# Mutations in a minibinder against a DUF1934 domain-containing protein from Eubacteriales

Target sequence: MRGPNMTKDVLITISGIQTIDGEVNDPIETVTPGEYYFRNGKHYILYDEVQEGVPGVTKCMIKIGEDAVDLSKKGNAGVHMSFQKDKKTRTSYQTPYGSMMLGFDSRTIRLMETEDMLHLKLEYDMEVEEEHLAECTLIMKVRSKGTKGIEGNDR

Starting binder sequence: MKKKKKKLVKDLKEAYKVAAKGSNFKDAIKAIRELFKDVDDEEYAEQVINMIQFLVNLGFPYRR

Folding the sequences together gives this model.
């Protein structure tokens, strides 16, 4: 079930900040179109990633449930990351050049919902092969596109 | 075996740190290649460089 003004077509803004060895790196922001679904009490956000240096298209899905956020990527590489508050999770990230064991230790998972937007904030530590890699903050905003030709002409 | 894995993890962490300072993918990869320019084992260096591209993309997609 969608919120009253959430549409299938959405604009997704993902912002990230990483702290590595005590140094806060500049925030990075990307904006991409995608699809939104609400099924069985969970939010599903689907989008594609295309990046230079990585062949092909990676199909991405973020599932936001009551107790966990799951991010799946399928393409030339594959991974399924689970973020659960106060629980360390681990997964294998498989690439054509080798695999890496990743760990995620999540401190904050916060979802805010309005009529036409979702705002997700994750704060977590990321590990590679059991070694600390970064402290990460990720903010995702999912906003309805073109919701408005209904009655009022608003945006 | 364990020594090789410890070296790989150390190199991946350093490459990730260098990559995170880049404002785009091209500059990040250029900086990583500079980090490994004097490494004798070119096959190993290319393995690390290729693996780090996937790790960086997982962290966040900051390339356009």
């Amino acid at each position: 079930m969608r919120g009253p003004n959430m549409t299938k077509d959405v604009l997704i803004t993902i912002s990230g900040i990483q702290t590595i060895d005590g140094e806060v790196n500049d925030p990075i922001e990307t904006v991409t179109p995608g699809e939104y679904y609400f099924r069985n009490g969970k939010h599903y956000i689907l989008y594609d990633e295309v990046q230079e240096g990585v062949p092909g298209v990676t199909k991405c899905m973020i599932k936001i449930g009551e107790d966990a956020v799951d991010l799946s990527k399928k393409g030339n590489a594959g991974v399924h990351m689970s973020f659960q508050k106060d629980k360390k999770t681990r997964t294998s990230y498989q690439t054509p050049y080798g695999s890496m064991m990743l760990g995620f230790d999540s401190r904050t998972i916060r979802l805010m919902e309005t009529e036409d937007m979702l705002h997700l904030k994750l704060e977590y530590d990321m590990e590679v092969e059991e070694e600390h890699l970064a402290e990460c903050t990720l903010i995702m905003k999912v906003r309805s596109k073109g919701t408005k030709g209904i009655e009022g002409n608003d945006r | 075996m364990k020594k090789k894995k410890k070296k790989l993890v150390k190199d991946l962490k350093e490459a990730y740190k260098v990559a995170a300072k880049g404002s785009n993918f091209k500059d990040a990869i250029k900086a990583i290649r500079e980090l490994f320019k004097d490494v004798d084992d070119e096959e190993y260096a290319e393995q690390v460089i290729n693996m780090i591209q996937f790790l960086v993309n997982l962290g966040f997609p900051y390339r356009r």

All structures and binding effects described here are computed predictions, not measurements.

## Variant 1

K to R at position 13, M to A at 51 and F to G at 60 put the binder behind the starting design in the prediction. The pose shifts. R13 loses the lysine's salt bridge to target E131, A51 no longer reaches target Y97 and G98, and G60 gives up packing against target Q18 and I28. These losses probably all contribute, and the starting design remains the running best.

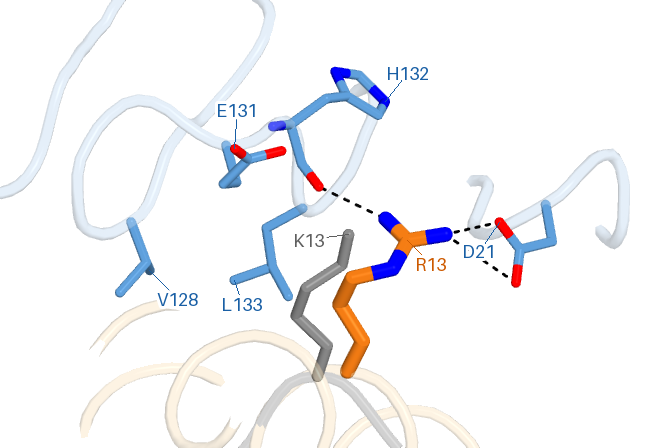
K to R at position 13 near target E131, H132 and L133, with the old side chain gray, the new one orange and target residues blue. Only one of the repeated predictions is pictured each time, with dashes for its possible hydrogen bonds; a bond that most other predictions lack is treated as absent in the text.

## Variant 2

With S to R at position 23, N to W at 57 and Y to P at 62, predicted affinity increases. In helix 3, N57 met only target Q51, whereas W57 lies against target V54, T58, K73, A77 and V79 and hydrogen-bonds to T58. Loop residue 62 moves from target I28 to T30 and E49, and position 23 makes no lasting contact as either residue.

In the shifted pose, binder F60 sits among hydrophobic target residues I14, I62, L71, F83 and L138. Burial of both aromatic rings plausibly explains the gain, though no mutation is isolated. All three carry forward in the new running best.

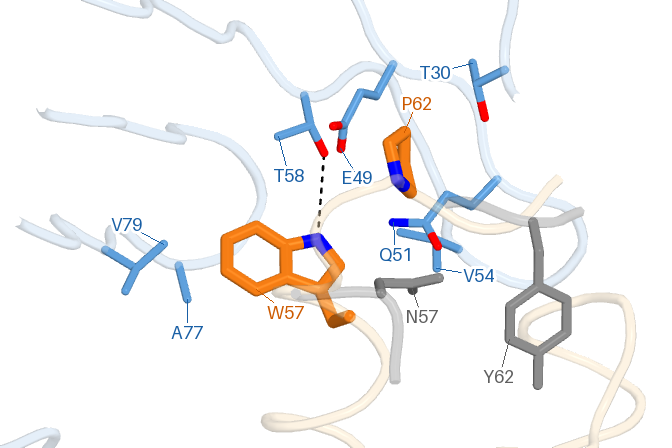
N to W at position 57 and Y to P at 62, with target T30, E49, T58, A77 and V79.

## Variant 3

The combination of K to F at position 5, F to L at 25 and Y to F at 44 ranks far worse than the running best. Binder K5 had formed a salt bridge with target E129, and binder F25 had rested on target G53 and V54. No reliable pose emerges, so there are no new contacts to explain the result.

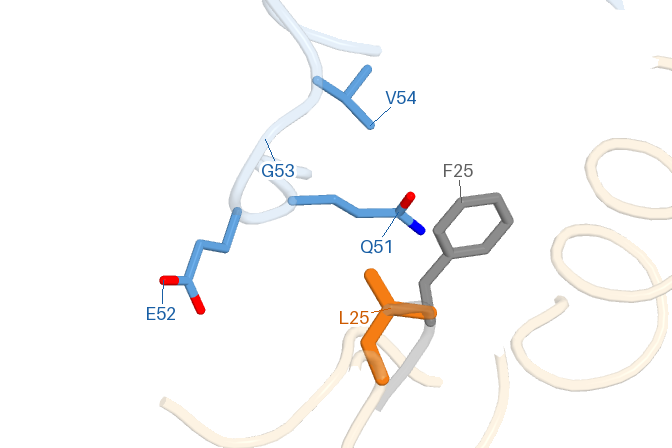
F to L at position 25, with target Q51, E52, G53 and V54.

## Variant 4

Predicted affinity decreases sharply with V to S at position 9, F to K at 25 and E to F at 46. S9 keeps target E129 but loses E131, while F46 meets target Y97 as the glutamate did. K25, in helix 2, only grazes target Q51, suggesting that a flexible, charged chain substitutes poorly for the ring on target G53 and V54.

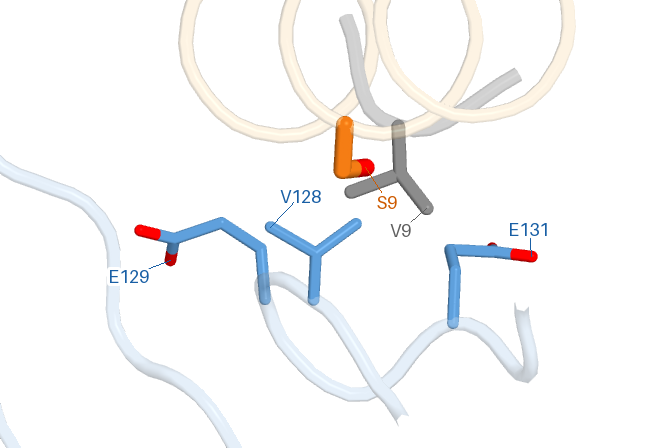
V to S at position 9, with target V128, E129 and E131.

## Variant 5

Y to F at position 44 and G to T at 59 leave the design far behind in the prediction. F44 gains contact with target Y97, but T59 loses the glycine's backbone hydrogen bond to target K73. The loop after helix 3 may need a backbone geometry that a branched residue adopts poorly.

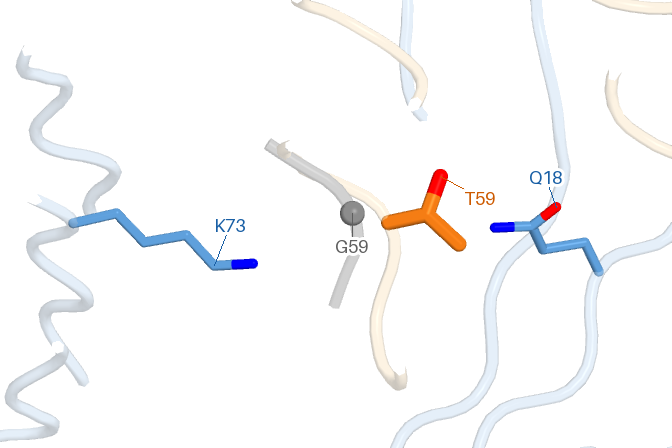
G to T at position 59, with target Q18 and K73.

## Variant 6

E to I at position 46, W to H at 57 and P to E at 62 rank far worse. The pose changes, I46 leaves target Y97, and E62 only brushes target T30 and V50. H57 loses the tryptophan's packing and its hydrogen bond to target T58, perhaps because the smaller ring cannot span that site.

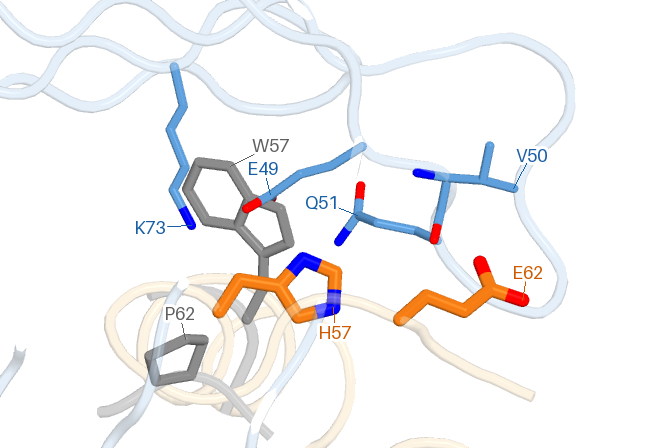
W to H at position 57 and P to E at 62, overlaid near target E49, V50, Q51 and K73.

## Variant 7

V to I at position 9, K to S at 21 and P to G at 61 bring a large decrease in predicted affinity. I9 preserves the valine's contacts, but S21 loses the salt bridge to target E23. P61 had covered target strand residues I14, S15, G16 and I28, whereas G61 hardly contacts the target and probably loosens the loop.

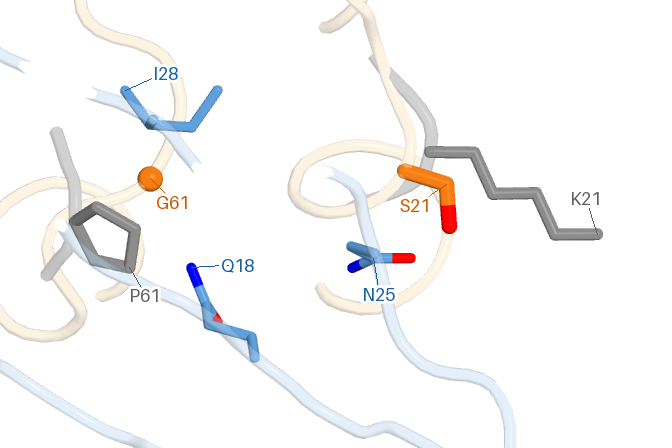
P to G at position 61 and K to S at 21, overlaid near target Q18, N25 and I28.

## Variant 8

The variant with F to L at position 54 and R to H at 64 comes out behind in the prediction. In an altered pose, L54 retains target V79 and Y93 but trades M100 for K73, so leucine may fill this hydrophobic patch less well. H64 loses the backbone hydrogen bond to target E52.

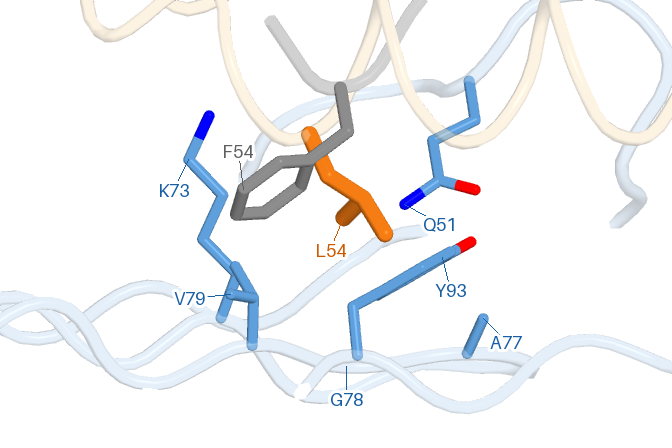
F to L at position 54, overlaid near target K73, V79 and Y93.

## Variant 9

Predicted affinity decreases with W to Q at position 57, F to H at 60 and P to L at 61. The binder shifts, and Q57 contacts only target Q51 and K73. H60 keeps just L138 of the target's hydrophobic pocket, which likely disfavors a polar ring, and L61 makes only marginal contacts.

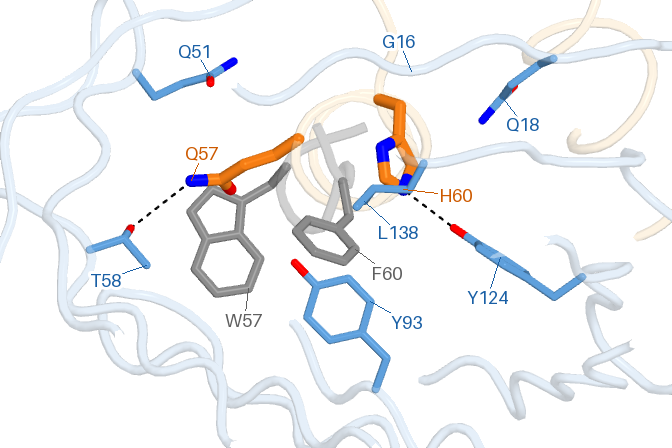
W to Q at position 57 and F to H at 60, with target Q51, T58, Y124 and L138.

## Variant 10

N to S at position 50, G to P at 59 and R to M at 63 rank far worse. S50 still meets target Y97, and residue 63 moves from target I28 to T30. P59 touches target Y124 but loses the backbone hydrogen bond to target K73, as threonine did, again suggesting a need for glycine.

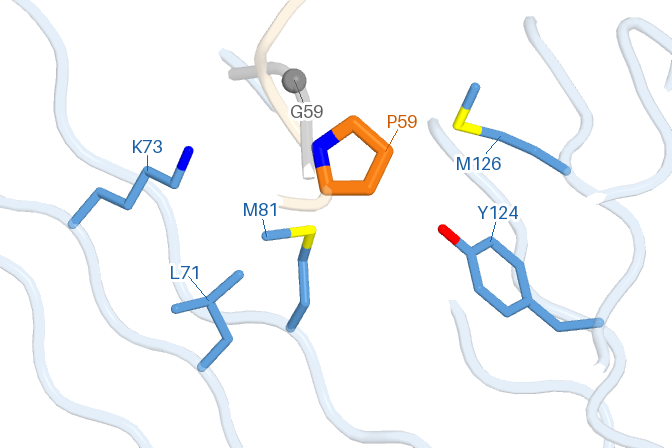
G to P at position 59, with target K73, M81 and Y124.

## Variant 11

With V to Y at position 9 and F to E at 60, the design falls behind in the prediction. Y9 exchanges target E129 for V128 as the pose moves. E60 leaves the hydrophobic pocket, where burying a charge should be costly, and makes only a backbone hydrogen bond to target V50.

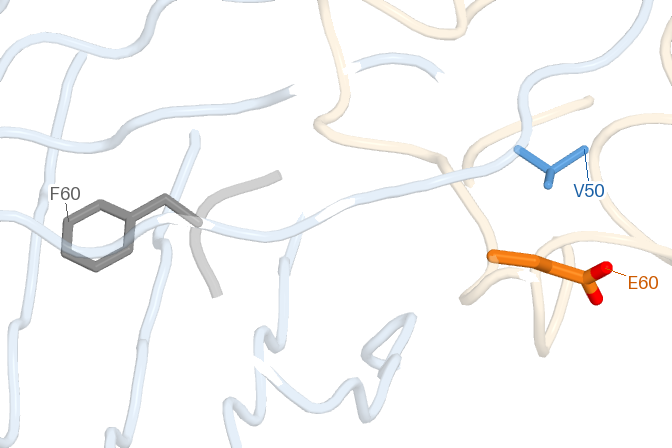
F to E at position 60, overlaid near target V50.

## Variant 12

N to F at position 50 and P to W at 61 decrease predicted affinity. F50 adds target T95 and P96 to its contact with Y97, but W61 abandons the proline's site for target Q18, and binder F60 loses target I62. The bulky ring probably fits poorly against the strands.

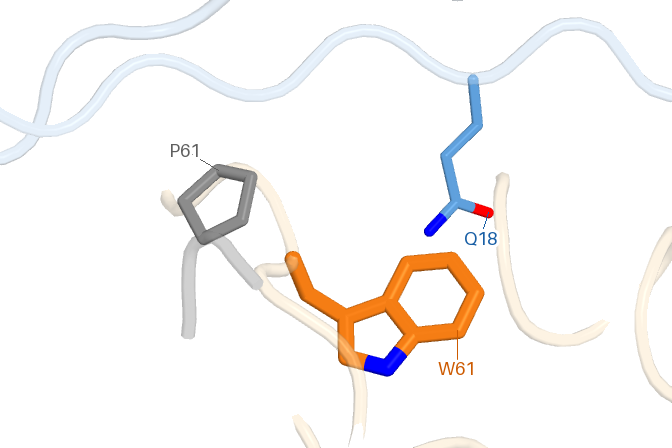
P to W at position 61, overlaid near target Q18.

## Variant 13

R to P at position 63 and R to Q at 64 come out ahead in the prediction. P63 still rests on target I28, Q64 retains the backbone hydrogen bond to target E52, and binder F60 now also reaches target L122. These contacts change too little to explain the gain clearly, though proline may stiffen the tail. This variant becomes the running best.

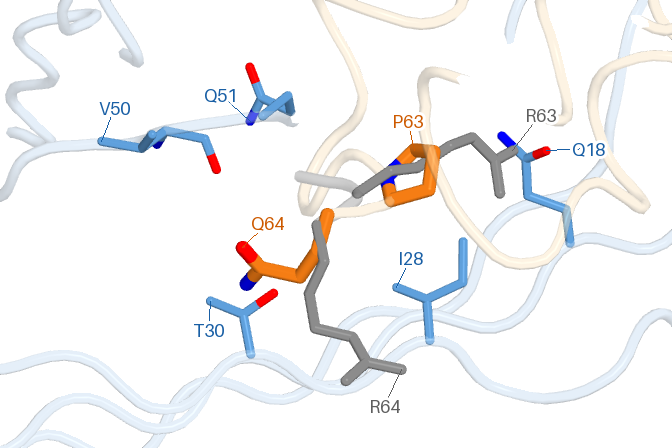
R to P at position 63 and R to Q at 64, with target I28, T30, V50 and Q51.

## Variant 14

Against the new running best, G to T at position 59, F to G at 60 and P to N at 61 rank far worse. T59 bonds to target Q18 instead of K73, and N61 leaves target I14 and I28 for Q18. G60 has no side chain to fill the pocket, so the loop appears to lose its anchor.

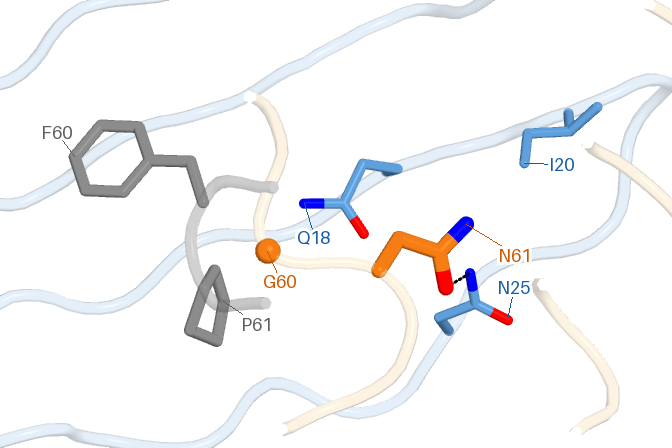
F to G at position 60 and P to N at 61, overlaid near target Q18, I20 and N25.

## Variant 15

Predicted affinity decreases steeply with K to F at position 5 and F to G at 60. In a displaced pose, F5 spreads over target Y97 through M100 but loses the salt bridge to target E129. G60 again vacates the pocket, a loss that the added packing apparently cannot offset.

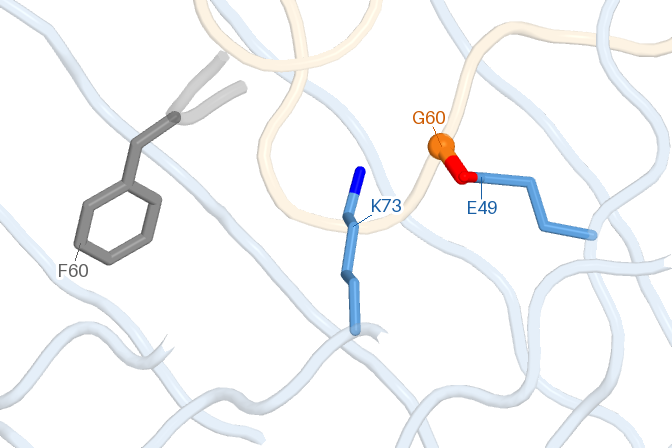
F to G at position 60, overlaid near target E49 and K73.

## Variant 16

N to D at position 50 and W to Y at 57 leave predicted affinity essentially unchanged. D50 stays on target Y97. Y57 keeps the packing on target A77 and V79 and the hydrogen bonds to T58 and K73, adding bonds to the backbone of target N76 and A77. Either large aromatic with a hydrogen-bond donor seems to suit this site. Neither mutation is carried forward.

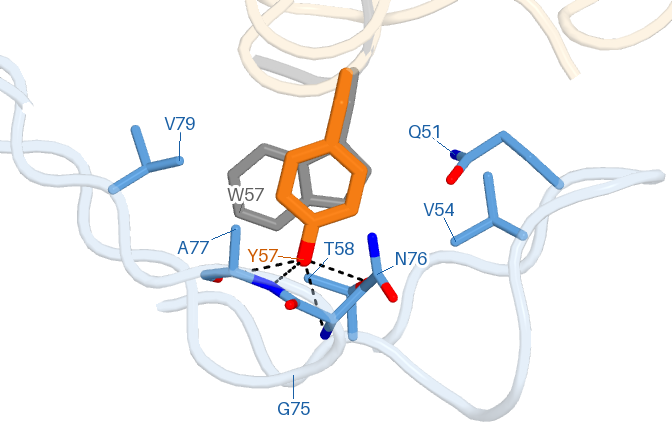
W to Y at position 57, with target V54, T58, N76, A77 and V79.

## Variant 17

F to V at position 25, L to Q at 58 and F to V at 60 finish far behind in the prediction. The pose moves, V25 loses target Q51 and V54, and Q58 trades target M81 and the K73 backbone bond for I14. V60 lies outside the pocket, suggesting that hydrophobicity without sufficient size is inadequate.

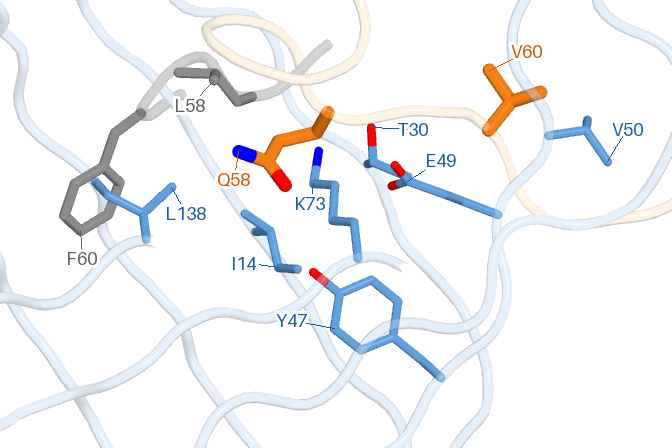
F to V at position 60 and L to Q at 58, overlaid near target I14, V50, K73 and L138.

## Final design

Variant 13 is the overall best and ranks far better than the start, with a confidently predicted interface. It carries R23, W57, P62, P63 and Q64.

Final binder sequence: MKKKKKKLVKDLKEAYKVAAKGRNFKDAIKAIRELFKDVDDEEYAEQVINMIQFLVWLGFPPPQ

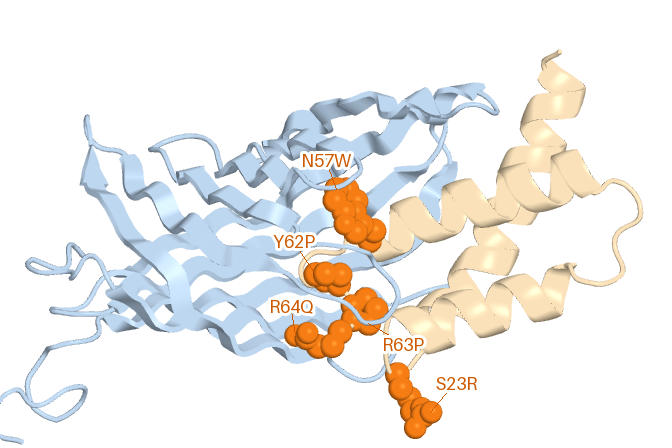
The final complex, with the target pale blue, the binder pale orange and side chains that differ from the start as orange spheres.

## What the predictions favor

Because mutations were always combined, individual preferences are inferences. The predictions favor a binder anchored by the end of helix 3 and the following loop. Binder F60 fills the pocket of target I14, I62, L71, F83, L122 and L138, and W or Y at 57 combines packing on target A77 and V79 with a hydrogen bond to T58. Binder F54 covers target V79, Y93 and M100, and binder L58 meets target M81. Glycine at 59 and prolines at 61 to 63 appear to seat the loop against the target's strands.

At the periphery, the favored design keeps binder F25 on target V54, and salt bridges from binder K5 and K21 to target E129 and E23. The predictions argue against small, polar or charged residues at 60, smaller side chains at 57 than W or Y, and replacement of binder F25, G59 or P61, even when new contacts form elsewhere.